# Refining a nanobody against a Mesorhizobium ephedrae translational repressor

The target is the cytotoxic translational repressor of a toxin-antitoxin stability system from Mesorhizobium ephedrae, or possibly one domain of it.

Target sequence: MKEIAYSKAALKALMRMPANTAALIRSKIEQYAREPETLANNVKTLAGMDGVLRLRVGDWRVVFTETGDVVAIIRVAPRGGAYE

Starting nanobody, numbered sequentially along the chain: QVQLVESGGGLVQAGGSLRLSCAASGSISSILFMGWYRQAPGKERELVAAITGGGNTNYADSVKGRFTISRDNAKNTVYLQMNSLKPEDTAVYYCNFFILTPRGGFFRARNYWGKGTPVTVSS

A model of the two together, with the target as the first chain:
Amino acid sequence: MKEIAYSKAALKALMRMPANTAALIRSKIEQYAREPETLANNVKTLAGMDGVLRLRVGDWRVVFTETGDVVAIIRVAPRGGAYE
Amino acid sequence: QVQLVESGGGLVQAGGSLRLSCAASGSISSILFMGWYRQAPGKERELVAAITGGGNTNYADSVKGRFTISRDNAKNTVYLQMNSLKPEDTAVYYCNFFILTPRGGFFRARNYWGKGTPVTVSS
């Protein structure tokens, strides 16, 4: 399982949302770090941003990068944010 | 290293109450999330109640109005007050802490889980 790291911005977003939504998003990030193939249909590369991926969780998007053994969570934003 | 110890489970009649406690010890930095999950035999583990470091709470629909989550930051302890218990509440209850450690411009985050405390509600 890859290590998971969170930016300050991602943590702020998780703190602001309802706790059950934050728990779901956390569980999906952990599932990706453990078994990325199980979420393949929910992951895309962001256009024009090499090495930057987004994971779809319901109405939320998790923007992240993957380098070595680390999944780095950059942003968590609602559908229709700057990232798509 | 962080260790979680649950207490307060047991056997209770329907309509009764229990108070669960979960104390965290060890090297505790920042706690983003504290929660209670439960797992009944043959079922998946489900979130029951959660409280964030900022104090926001959420509950599963099945327990709203009957259960109350609270915390004591000085003791790194989370509580679950369970009132008006029903046989359907019978499960093993697990506490969960989501704890952060600064790492450069990022935070490493780890989930810690208790071993579980059984709750049985008899009719």

Every structure and every verdict on binding here comes from prediction, not measurement.

## N111Y

N111Y is worth a look, because it impairs predicted binding to the target. The replacement puts a large aromatic ring where the binder's CDR3 has a small amide. Neither this candidate nor the starting nanobody docks convincingly, so contacts cannot explain the difference. The starting sequence remains the template, the design on which each candidate is built and against which it is judged.

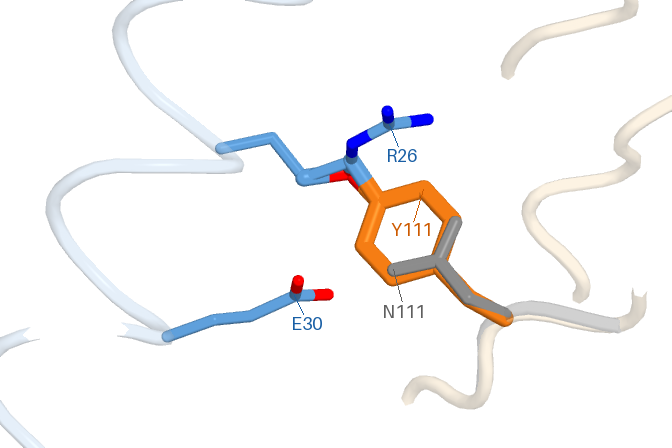
N111Y near target R26 and E30, with the old side chain in gray, the new one in orange and target residues in blue. Throughout, dashed lines are the polar contacts of just the one model drawn; some don't hold up in repeat predictions, and the text doesn't count them.

## F106W

Should F106W be made, recognition of the target is predicted to improve. With phenylalanine at this CDR3 position, the binder has no reliable placement. With tryptophan it settles, and W106 lies against target strand residues A5, Y6, A72, I73 and I74 and loop residue S7. The broader indole ring plausibly covers this mostly nonpolar patch more fully. This candidate becomes the template.

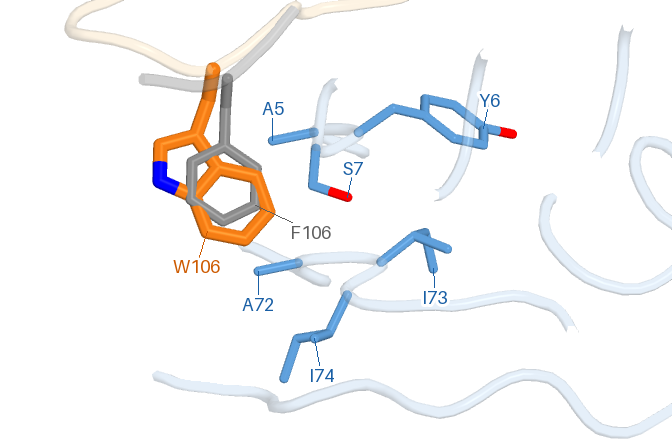
F106W with target A5, Y6, S7, A72, I73 and I74.

## W106H and N111K

Change: W106H with N111K. Predicted effect on the binder's hold on the target: much looser. In the template, W106 covers the strand patch, while N111 hydrogen-bonds to R26 and E30 on a target helix. The candidate has no dependable pose. Histidine offers less nonpolar surface, and lysine brings a positive charge near target R26, so either could be responsible.

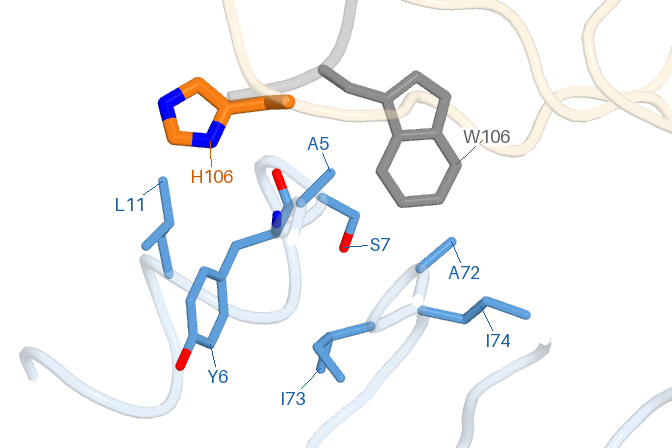
W106H with target A5, Y6, S7, L11, A72, I73 and I74.

## F107Q and R108Q

In this model, F107Q with R108Q appears to leave the binder worse at binding the target. In the template's CDR3, F107 pairs its backbone with that of target Y6 and rests against K8 and L11, while R108 forms a salt bridge with target E3. The glutamines remove both a ring and a charge, and the docking becomes uncertain. The two effects cannot be separated here.

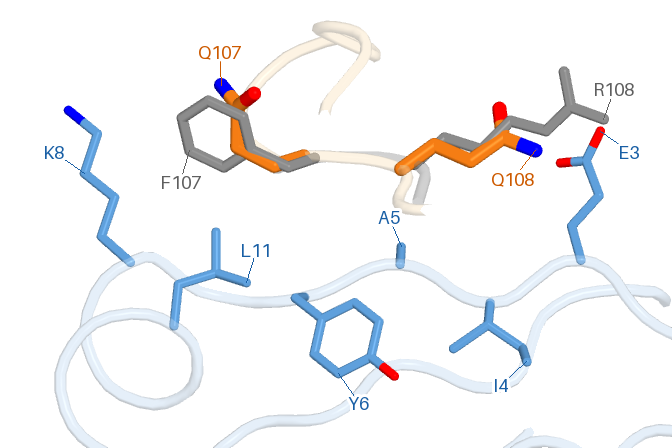
F107Q and R108Q with target E3, I4, A5, Y6, K8 and L11.

## F33H and N96S

Shown here is the binder carrying F33H and N96S, which roughly matches the template in predicted binding. F33, in CDR1, sits against target L14 and R26, whereas histidine only grazes R26. In CDR3, N96 brushes R26 and serine makes no lasting contact. Elsewhere, binder N111 gains a backbone hydrogen bond to target E30, and binder L100 loses touch with target L11. The ring at 33 seems dispensable, but the template is kept.

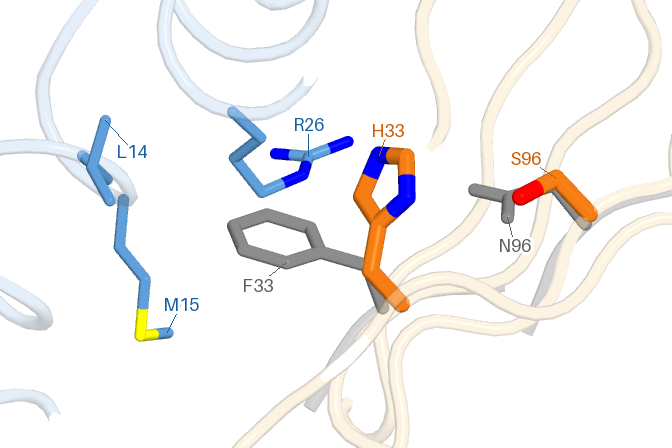
F33H and N96S with target L14, M15 and R26.

## L100R and R103E

Variant L100R with R103E, assessed against the target: a large loss in predicted affinity. Both positions are in CDR3. In the template, L100 meets target L11, leucine against leucine, while R103 has no consistent partner. The candidate cannot be placed with confidence. A charge at the nonpolar contact is the likelier cause, though this pair alone cannot show it.

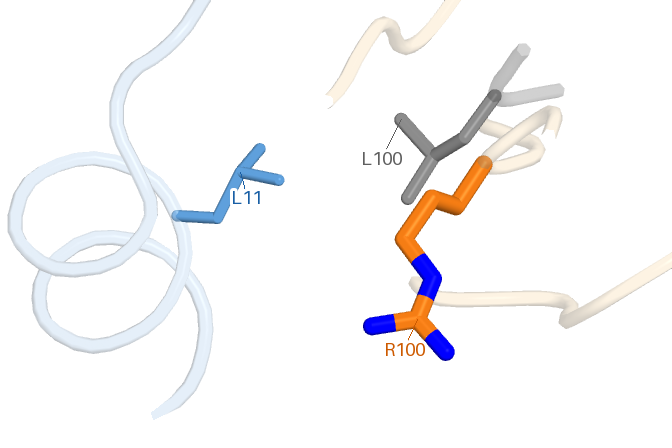
L100R with target L11.

## R103E

R103E is worth a look, because it doesn't appreciably move predicted binding to the target. Neither arginine nor glutamate keeps a contact here, which probably explains why reversing the charge is tolerated. This points to L100R as the main source of the previous loss. The template retains R103.

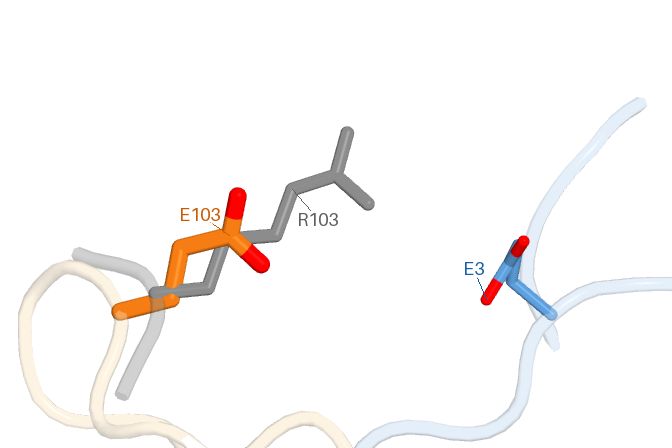
R103E with target E3.

## F98Y and W106I

Should F98Y and W106I be made, recognition of the target is expected to deteriorate sharply. In the template, CDR3 residue F98 lies against target Y6 and R26, and W106 spans the strand patch. The candidate loses its defined pose. Isoleucine is hydrophobic but lacks the indole's broad face, so a need for size at 106 would fit, although the added hydroxyl at 98 cannot be cleared on this evidence.

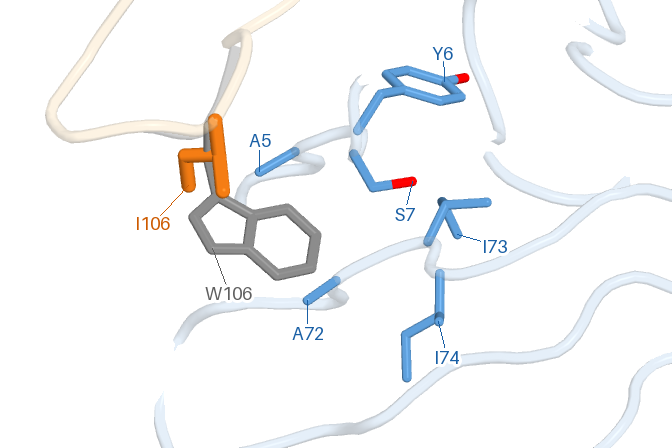
W106I with target A5, Y6, S7, A72, I73 and I74.

## F107I

Change: F107I. Predicted effect on the binder's hold on the target: much looser. F107 contacts target K8 and L11 and shares a backbone hydrogen bond with Y6. Isoleucine could in principle keep that bond, yet no reliable pose emerges. Together with the earlier glutamine candidate, this suggests that the site wants the ring's shape and reach, and that hydrophobicity alone is not enough.

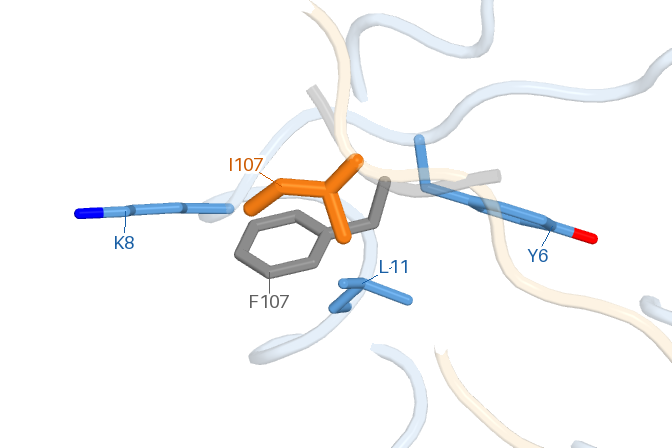
F107I with target Y6, K8 and L11.

## L32V and F98E

In this model, L32V with F98E appears to leave the binder no better or worse at binding the target. In CDR1, L32 touches target M15, and valine touches both L11 and M15. E98 keeps the phenylalanine's contacts with target Y6 and R26, adding a hydrogen bond to the former and a salt bridge to the latter.

Binder F33 also reaches target A23, and binder T52 and N56 bond to the backbone of target M15 and R16, respectively. The extra contacts bring no net benefit, perhaps because partly burying a charge has a cost. The template stays.

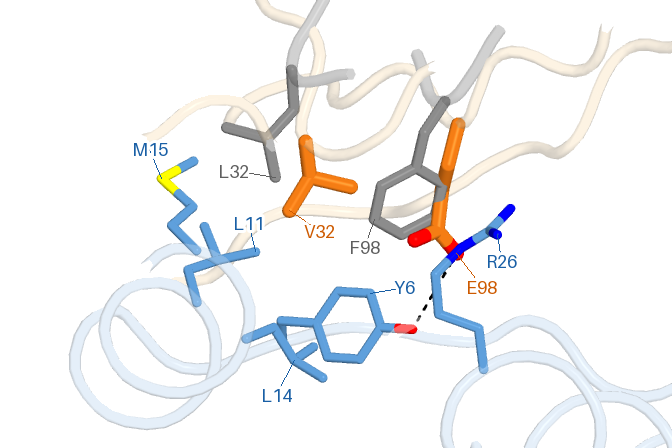
F98E and L32V with target Y6, L11, L14, M15 and R26.

## R108N and N111H

Shown here is the binder carrying R108N and N111H, which falls far short of the template in predicted binding. R108 supplies a salt bridge to target E3, and N111 supplies hydrogen bonds to target R26 and E30. After the replacements, the pose is no longer trustworthy. Asparagine lacks arginine's charge and length, and histidine may not reproduce an amide's bonding geometry, but neither is isolated as the cause.

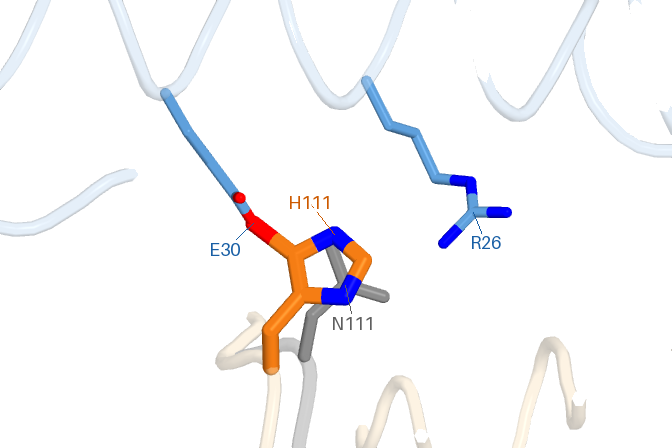
N111H with target R26 and E30.

## F33L and F98Y

Variant F33L with F98Y, assessed against the target: a large gain in predicted affinity. Position 33 shifts from target L14 and R26 to A22 and A23, whose small side chains may let leucine sit close to the helix. Y98 keeps the ring contacts with target Y6 and R26 and adds a hydrogen bond to Y6, without the charge that glutamate brought. Binder L32 now also reaches target L11 and L14, and binder A50 meets target A19.

The credit belongs to the pair, which enters the template. Since tyrosine is accommodated here, W106I looks like the main problem in the earlier candidate containing F98Y.

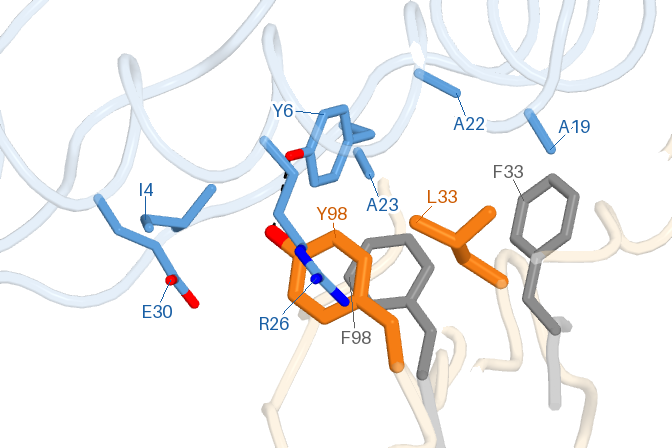
F33L and F98Y with target I4, Y6, A19, A22, A23, R26 and E30.

## L32F and N111I

L32F with N111I is worth a look, because it severely impairs predicted binding to the target. L32 nestles among target L11, L14 and M15, but phenylalanine reaches only M15. I111 still touches target E30, but cannot make the asparagine's side-chain hydrogen bonds to R26 and E30.

The binder also seems to shift: its L33 leaves target A22 and A23, framework L47 trades target N20 for A19 and A23, and framework Y37 meets A23. Excess bulk at 32, lost polarity at 111, or both could account for this.

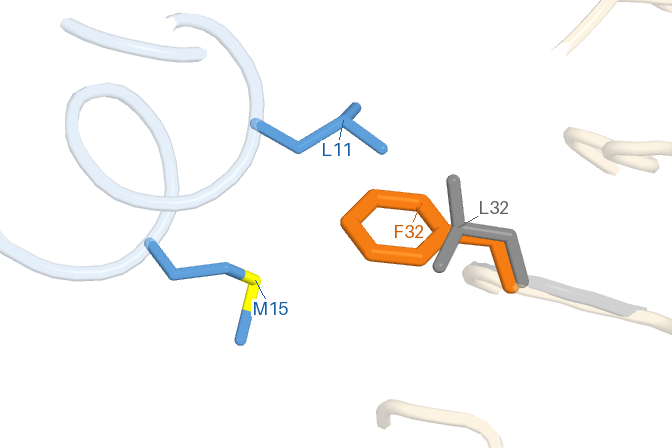
L32F with target L11 and M15, with the old binder laid onto the new pose.

## G54D and A109V

Should G54D and A109V be made, recognition of the target is predicted to deteriorate greatly. G54, in CDR2, only skims target M15, and aspartate finds no stable partner. In CDR3, valine keeps the contact that A109 makes with target Y6 but loses its backbone hydrogen bond to target I4.

Binder Y98 gains a hydrogen bond to target E30, but binder L32 loses target L11 and L14, and binder L33 loses A22. The branched valine may push the loop off the target strand, though G54D could contribute too.

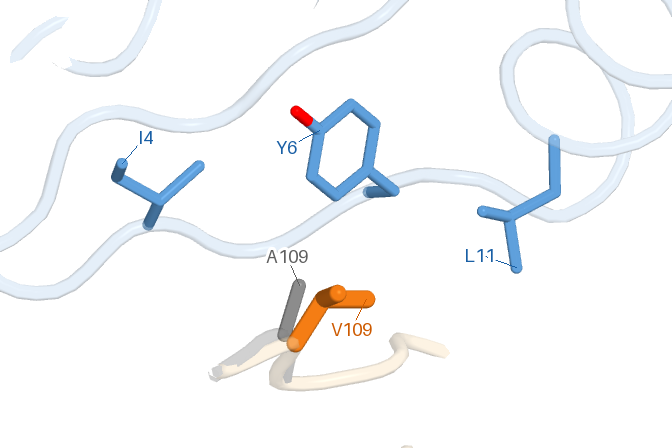
A109V with target I4, Y6 and L11.

## L100H

Change: L100H. Predicted effect on the binder's hold on the target: looser. Both side chains contact target L11, so the contacts alone do not explain the loss. As with arginine earlier, a more polar residue is probably a poorer partner for that leucine. The template keeps L100.

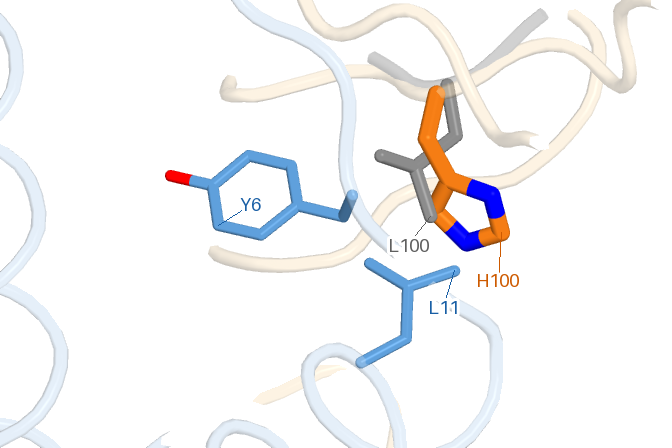
L100H with target Y6 and L11.

## N56V and A109G

In this model, N56V with A109G appears to leave the binder better at binding the target. In CDR2, N56 hydrogen-bonds to the backbone of target M15, R16 and M17, whereas valine rests against R16 and M17. G109 gives up the alanine's contact with target Y6 but preserves the backbone bond to I4.

Valine may be easier to bury, and glycine may ease the approach to the strand, consistent with the bond lost in the A109V candidate. Neither replacement is tested alone, and both are carried forward.

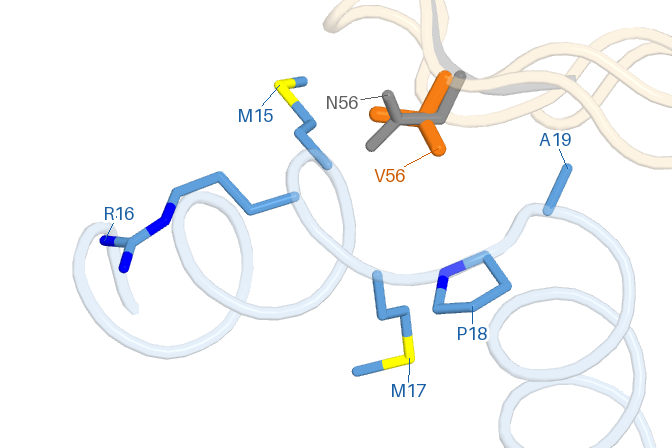
N56V with target M15, R16, M17, P18 and A19.

## The resulting design

The best design combines F33L, N56V, F98Y, F106W and A109G. It has a confidently modelled interface and is predicted to bind far better than the starting nanobody.

Final sequence: QVQLVESGGGLVQAGGSLRLSCAASGSISSILLMGWYRQAPGKERELVAAITGGGVTNYADSVKGRFTISRDNAKNTVYLQMNSLKPEDTAVYYCNFYILTPRGGWFRGRNYWGKGTPVTVSS

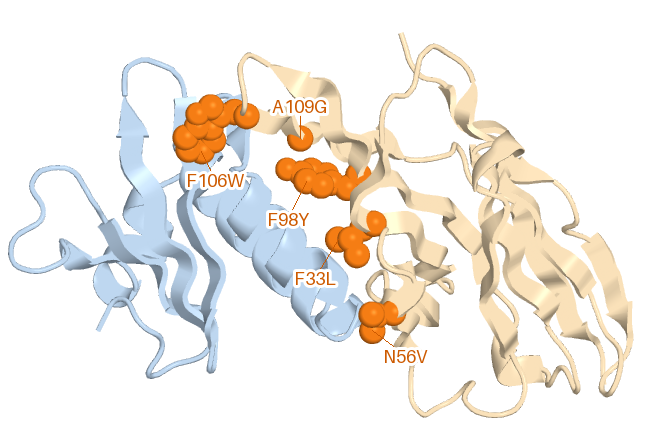
The whole final complex, with the target in pale blue, the binder in pale orange and side chains that differ from the start as orange spheres.

## What this target wants from a binder

The predictions favor a CDR3 that runs along the target's first strand, with binder positions 107 and 109 bonding to the backbone of target Y6 and I4. They favor tryptophan at 106 over the strand patch, phenylalanine at 107 and leucine at 100 against target L11, and little or no side chain at 109.

Polar groups are favored where they have partners. Binder R108 and R110 pair with target E3, Y98 hydrogen-bonds to target Y6, and N111 bridges target R26 and E30, with binder Y37 and N96 also bonding to R26. Along target L11 to A23, the predictions favor medium-sized aliphatic residues: leucines at binder 32 and 33, and valine at 56. Binder 103 tolerates either charge.

The clearest things to avoid are isoleucine at 107, polar or charged residues at 100, and tyrosine at 111. On the weaker evidence of paired replacements, the predictions also argue against shrinking W106, neutralizing R108, otherwise replacing N111, putting aspartate at 54, or adding bulk at 32 or 109.